A minibinder against a Rap1a immunity protein from Chromatiaceae

The target is a Rap1a immunity protein domain-containing protein from Chromatiaceae: MSVLRLPAMSLTAFFAAAVYALPASALQESNFNYETTEDLYQVCSVDPKEESSLPAVYACRAFIEATVQYHDAISDRKSMKRLICYPKGATIEGARTLFLDWARKNAANAQRMQEMPVVGLVRALAEKHPCK

The starting design is a helical minibinder of 83 residues: SSILEELEKFINSLIDKATSKEDLTALQYIMQAYHNLKYAYEDTKKKGKIDKKLIKEVKRIIKRKVKKHSEKGYTEKVFKILQ

A model of the two together, with the target as the first chain:
Amino acid sequence: MSVLRLPAMSLTAFFAAAVYALPASALQESNFNYETTEDLYQVCSVDPKEESSLPAVYACRAFIEATVQYHDAISDRKSMKRLICYPKGATIEGARTLFLDWARKNAANAQRMQEMPVVGLVRALAEKHPCK
Amino acid sequence: SSILEELEKFINSLIDKATSKEDLTALQYIMQAYHNLKYAYEDTKKKGKIDKKLIKEVKRIIKRKVKKHSEKGYTEKVFKILQ
């Protein structure tokens, strides 16, 4: 009687543990709609070392670079107050890291995470690099 | 002209003319399209040959975002450039 139970319990525990080990890689196609800051967080959170993640890696970098260039171009043109004052040598990868750190800290704040992606990104960058 | 050159020309034309919220939103996503493809082409070139399967997937993601966020006229022009 006891021998028949041990194999089943071991197999069940093994498969359950494997399921729990793979939580954060589930990028959904709808995340590329970029409706919310949560969508951007998911796209930017992919492992850049995984070749299958390259489209998301490029999408993340492209969003950040376009936002930074847009903010700079608009701020310079017409007396618009700058929200972000980057240090010399700031990089797009540095901005990605700042956004990911900010998003992790704000992950439970549904109101912030449901805002437009550009709002979440600007909040993250302006918090670290405010203007005086 | 290359895809990147055509996107750059489109961006430059919009920067000078964009006044509405809809124009400025489209501009942001078209700038994303430019950088997204530039990253993909540069990384593929580092490997010594163009990865056509990767470029196709990147274009698909760009088309999805532009269609979601841009008016039909902008979307149609971007789709034509990405052919």

The site is mostly helical. The binder's second helix lies across target A62 and A66, among the aromatic rings of target Y58, F63 and Y70. Its third helix runs past target P55 and F32 to a more polar stretch that includes target E29, N33 and E35. Binding has not been measured, and every structure and outcome here is a computed prediction. Each candidate is compared with the baseline, the best design so far.

V58W, in the binder's third helix, is predicted to impair binding. The valine rests against target P55 and Y58, whereas the tryptophan variant cannot be placed reliably on the target. The indole may be too large for this space, and valine stays.

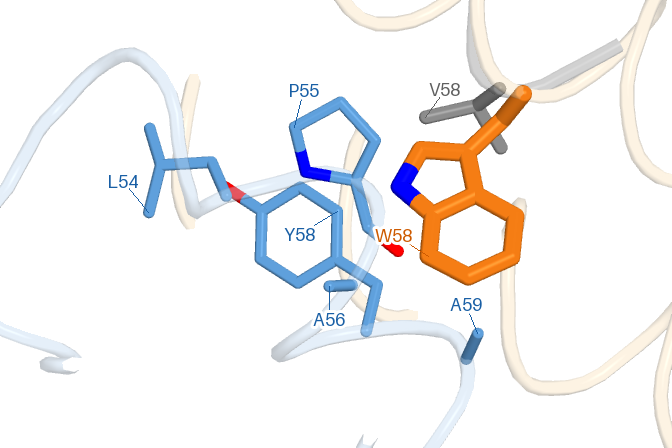
V58W laid onto the earlier design's pose near target P55 and Y58, with the old side chain gray, the new one orange and target residues blue. In every panel, a dashed line is a polar contact in that particular model; the discussion ignores those that don't recur across predictions.

Y29H+M31N, in the second helix, leaves predicted binding about the same. Binder Y29 only grazes target Y34, and histidine finds no lasting partner. Binder N31 still touches target A66 and replaces methionine's packing against target Q69 with a hydrogen bond, possibly an even trade. Neither substitution is kept.

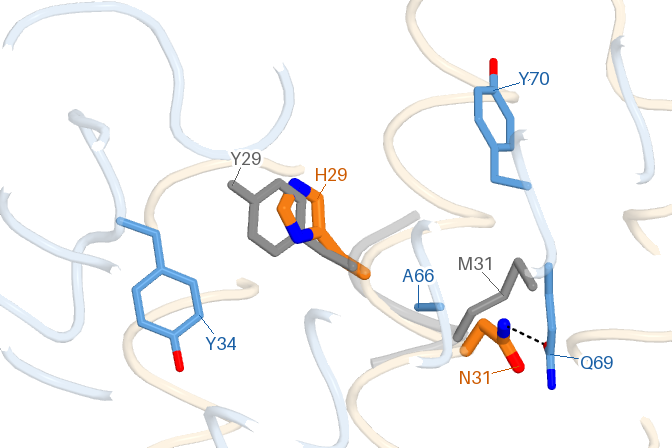
Y29H and M31N with target Y34, A66, Q69 and Y70.

Q32E makes no appreciable difference to predicted binding. In the middle of the second helix, glutamine lies against target F63 and A66, while glutamate lies against A62 and F63. Two polar side chains of similar shape appear to suit this nonpolar patch about equally, and the baseline stands.

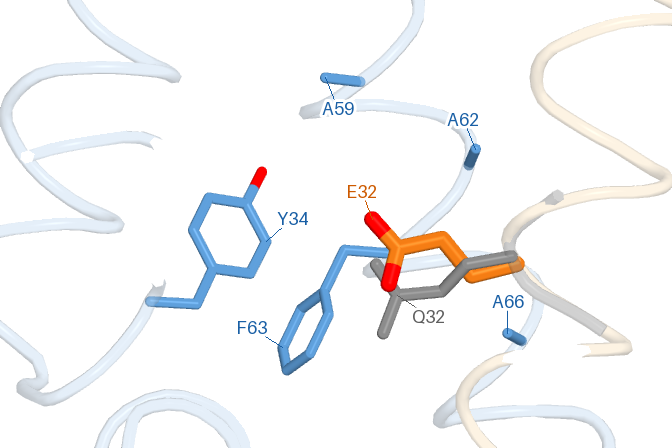
Q32E beside target A62, F63 and A66.

N36F, one turn farther along, is predicted to improve binding greatly. Asparagine touches target Y58 and A62; phenylalanine keeps both and also reaches target P55 and A59. The likely benefit is that a broad hydrophobic ring covers this nonpolar surface without the cost of stripping water from an amide. Although some contacts disappear, including the hydrogen bond from binder Q28 to target T67, this candidate becomes the baseline.

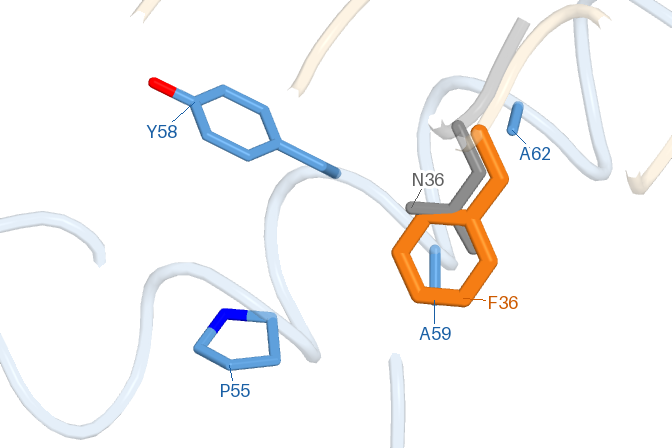
N36F among target P55, Y58, A59 and A62.

F36Y+A40V is predicted to impair binding severely. Tyrosine retains the ring's contacts and adds a hydrogen bond to the backbone of target P55, while valine presses on target Y58, which alanine only brushes. Added contacts are thus no guarantee of a gain. Burying the hydroxyl or crowding target Y58 could be responsible, but the pair does not separate these possibilities.

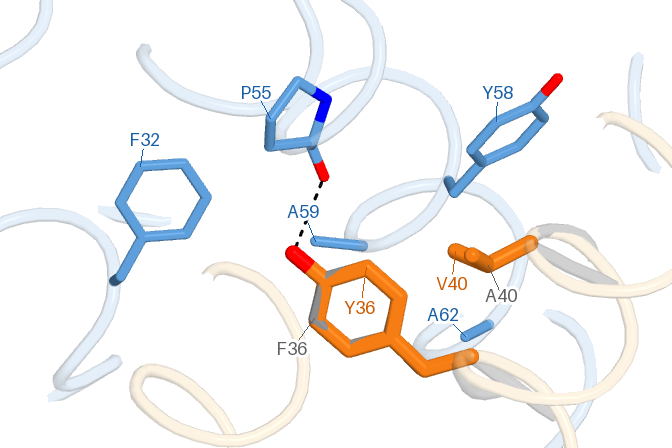
F36Y and A40V with target P55, Y58, A59 and A62.

R60K, in the third helix, is also predicted to impair binding greatly. Both side chains form a salt bridge with target E29, so the contacts do not explain the result. Arginine's broad guanidinium group may engage the carboxylate better than lysine's amine does.

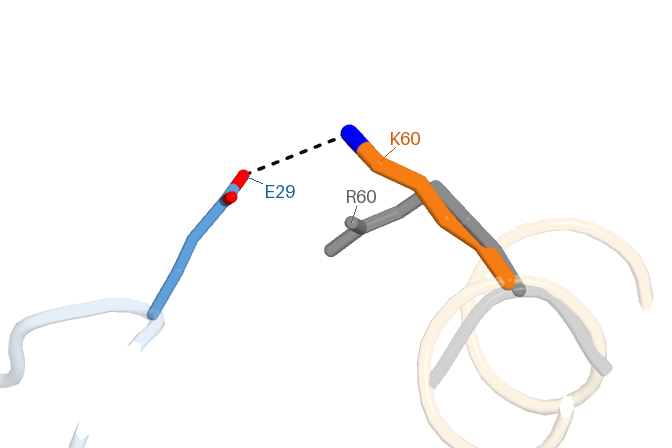
R60K opposite target E29.

Q28K+D43L, toward opposite ends of the second helix, is predicted to impair binding sharply. In the baseline, binder Q28 touches target Y70, and binder D43 both contacts target Y58 and hydrogen-bonds to it. The candidate has no dependable bound arrangement. Losing that bond, placing a charge near a nonpolar surface, or both may be the cause.

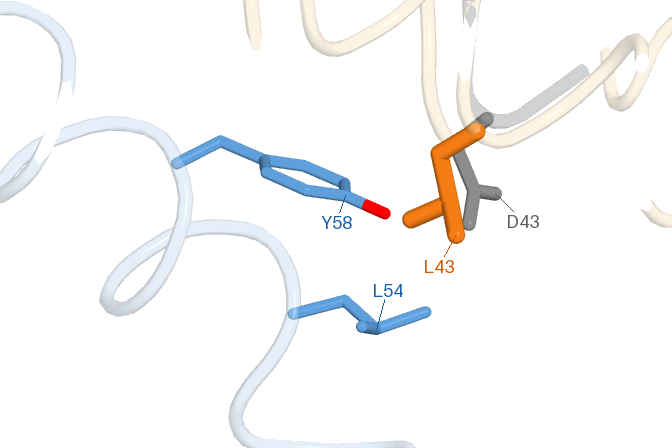
D43L laid onto the earlier design's pose beside target L54 and Y58.

Q32I+K65M is predicted to improve binding. Isoleucine keeps glutamine's contacts with target F63 and A66 and adds A62. In the third helix, methionine gives up lysine's hydrogen bond to the backbone of target N33 but lies against both N33 and Y34. Nearby, binder Y29 and H69 gain hydrogen bonds to the target backbone, while a few other contacts lapse. Better hydrophobic matching is a plausible explanation, though neither substitution can be credited alone. Both join F36 in the baseline.

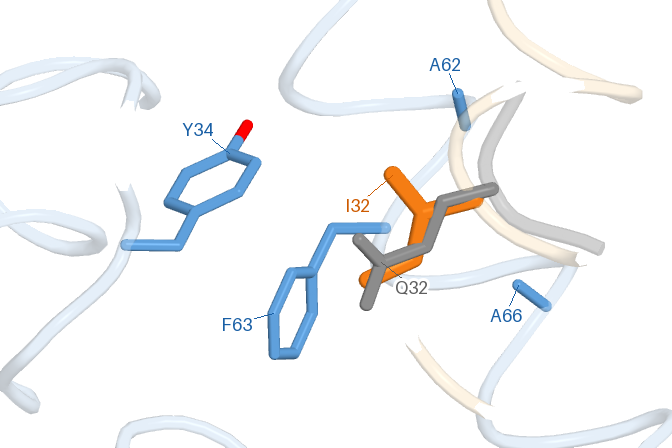
Q32I with target Y34, A62, F63 and A66.

For I32L+R64G, the prediction is greatly impaired binding. Leucine stays on target A62 and F63 but exchanges A66 for Y34. Glycine removes the arginine's packing and salt bridge with target E29, and its flexibility may also loosen the third helix. That seems the more drastic change, although the altered branching at binder position 32 could contribute.

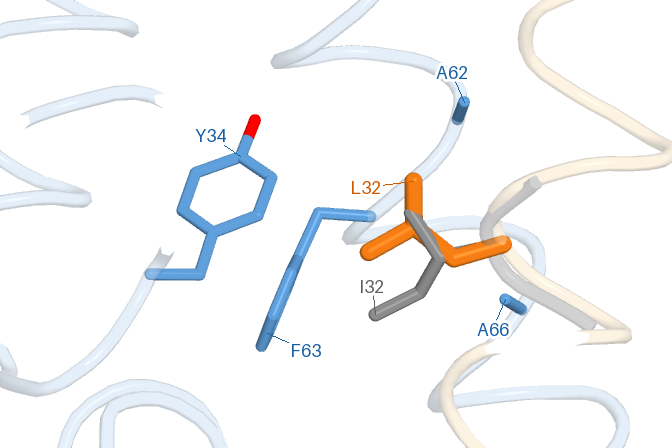
I32L among target Y34, A62, F63 and A66.

K47M+L54Y is predicted to impair binding by a wide margin. Binder K47, late in the second helix, forms a salt bridge with target E51, whereas methionine has no consistent contact. At binder position 54, early in the third helix, tyrosine touches target P55 as leucine does, but binder F36 loses contact with target A62. Either the missing charge or the larger side chain could be at fault.

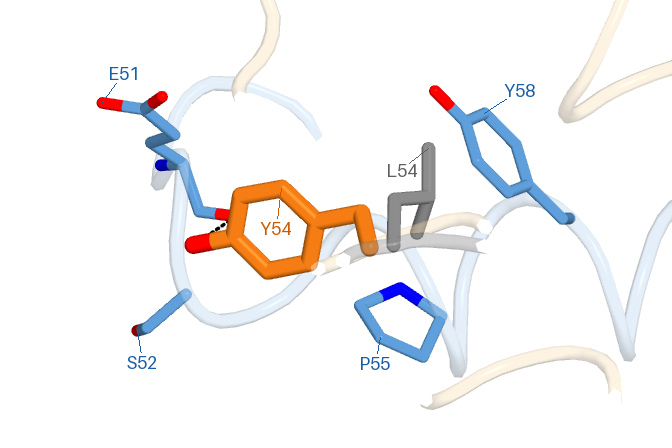
Binder L54Y near target E51, P55 and Y58.

R64W+H69Q, toward the end of the third helix, is predicted to impair binding strongly. Tryptophan trades the salt bridge with target E29 for packing and a hydrogen bond at target N33. Glutamine preserves histidine's bond to the N33 backbone but leaves target E35, against which binder K68 also stops packing. The result fits a need for arginine at binder position 64, though once again a second substitution clouds the reading.

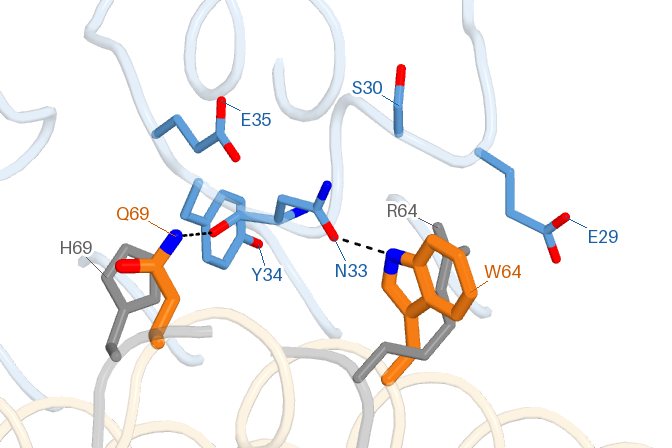
R64W and H69Q with target E29, N33, Y34 and E35.

With E57K, predicted binding is essentially unchanged. The glutamate, in the third helix, scarcely reaches target P55, while lysine settles against it. Tolerance of a charge reversal suggests a peripheral position, and the baseline keeps glutamate.

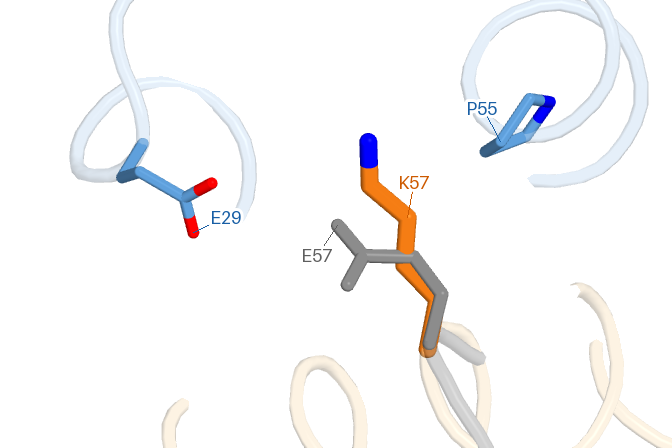
E57K near target E29 and P55.

T19F+E57K is predicted to impair binding. Lysine again meets target P55. Binder T19, in a loop, skims target K78, and phenylalanine makes no stable contact in its place. Since E57K alone is neutral, suspicion falls on T19F or the combination. An exposed ring may disturb the loop and shift the helices, which would fit binder M65 losing target N33 and binder H69 losing target E35.

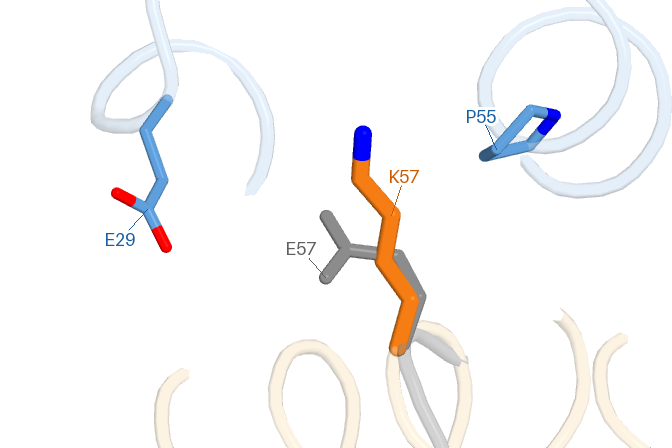
The E57K substitution of T19F+E57K, with target E29 and P55.

On its own, L54Y is predicted to impair binding greatly. Tyrosine keeps leucine's contact with target P55 and adds target Y58, yet binder F36 again parts from target A62. The larger ring may prop the binder away from the central surface. This substitution is therefore enough to account for the outcome of K47M+L54Y, leaving the value of binder K47 unresolved.

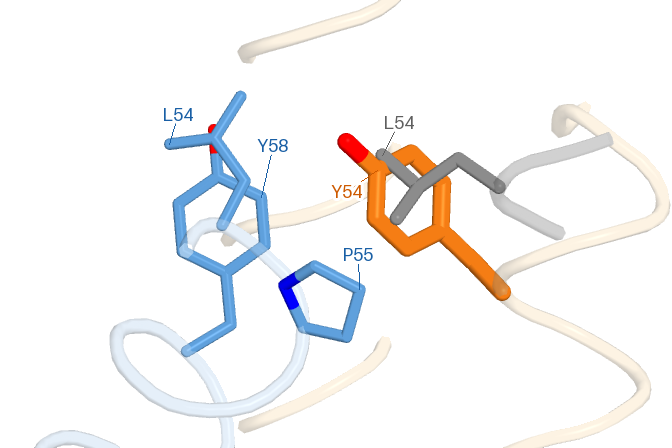
Binder L54Y beside target L54, P55 and Y58.

I61G, midway along the third helix, is predicted to impair binding severely. Isoleucine sits against target F32, which glycine hardly reaches, and the contacts of binder F36, M65 and H69 also thin out. Lost hydrophobic packing and a less stable helix are both reasonable explanations.

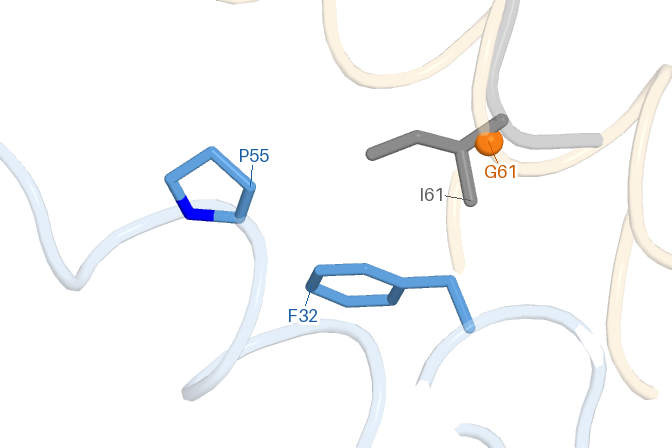
I61G with target F32 and P55.

D16E+Q28L is predicted to improve binding. At position 16, in the binder's first helix, either acid only grazes target R77. At position 28, glutamine touches target Y70, while leucine spans target A66, Y70 and V118. Binder L24 also gains a backbone hydrogen bond to target Y70, and binder M31 returns to target A66, although binder I32 leaves target A62. The contacts point to leucine filling a hydrophobic patch, but its effect is not isolated from that of D16E. Both are carried forward.

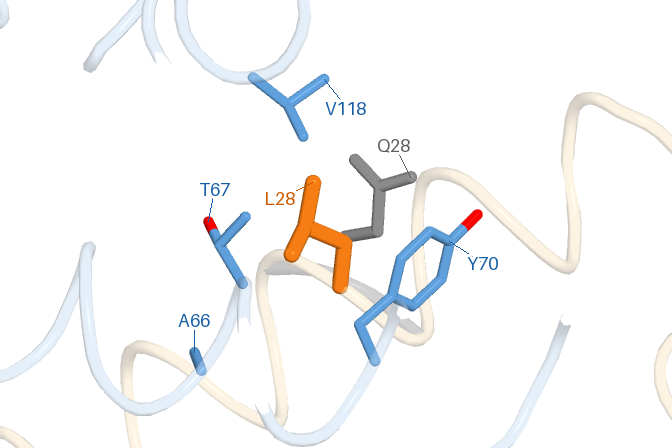
Q28L among target A66, T67, Y70 and V118.

The best design overall carries D16E+Q28L+Q32I+N36F+K65M and is predicted to bind far better than the starting design, with a confidently modelled interface: SSILEELEKFINSLIEKATSKEDLTALLYIMIAYHFLKYAYEDTKKKGKIDKKLIKEVKRIIKRMVKKHSEKGYTEKVFKILQ

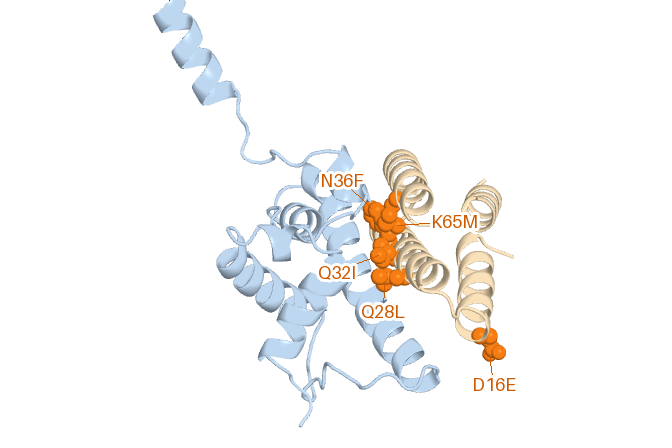
The whole final complex, with the target pale blue, the binder pale orange and the side chains that differ from the start as orange spheres.

For this target, the predictions favor a hydrophobic stripe along the binder's second helix. The clearest case is binder F36, over target P55, Y58, A59 and A62. Binder I32 on target F63 and binder L28 on target Y70 and V118 extend the stripe, though their support comes from paired substitutions. Alongside it, binder H35, Y39 and D43 hydrogen-bond to target Q69, E65 and Y58 respectively, contacts whose individual worth is untested.

On the third helix, the predictions favor moderate aliphatic side chains: binder L54 and V58 near target P55, binder I61 on target F32, and probably binder M65 on target N33 and Y34. Target E29 is best met by arginine at binder position 60, and probably at 64 too. The changes to avoid are large aromatic rings at binder positions 54 and 58, lysine at 60, glycine on this helix's contact face, and the pairs F36Y+A40V and Q28K+D43L on the second helix.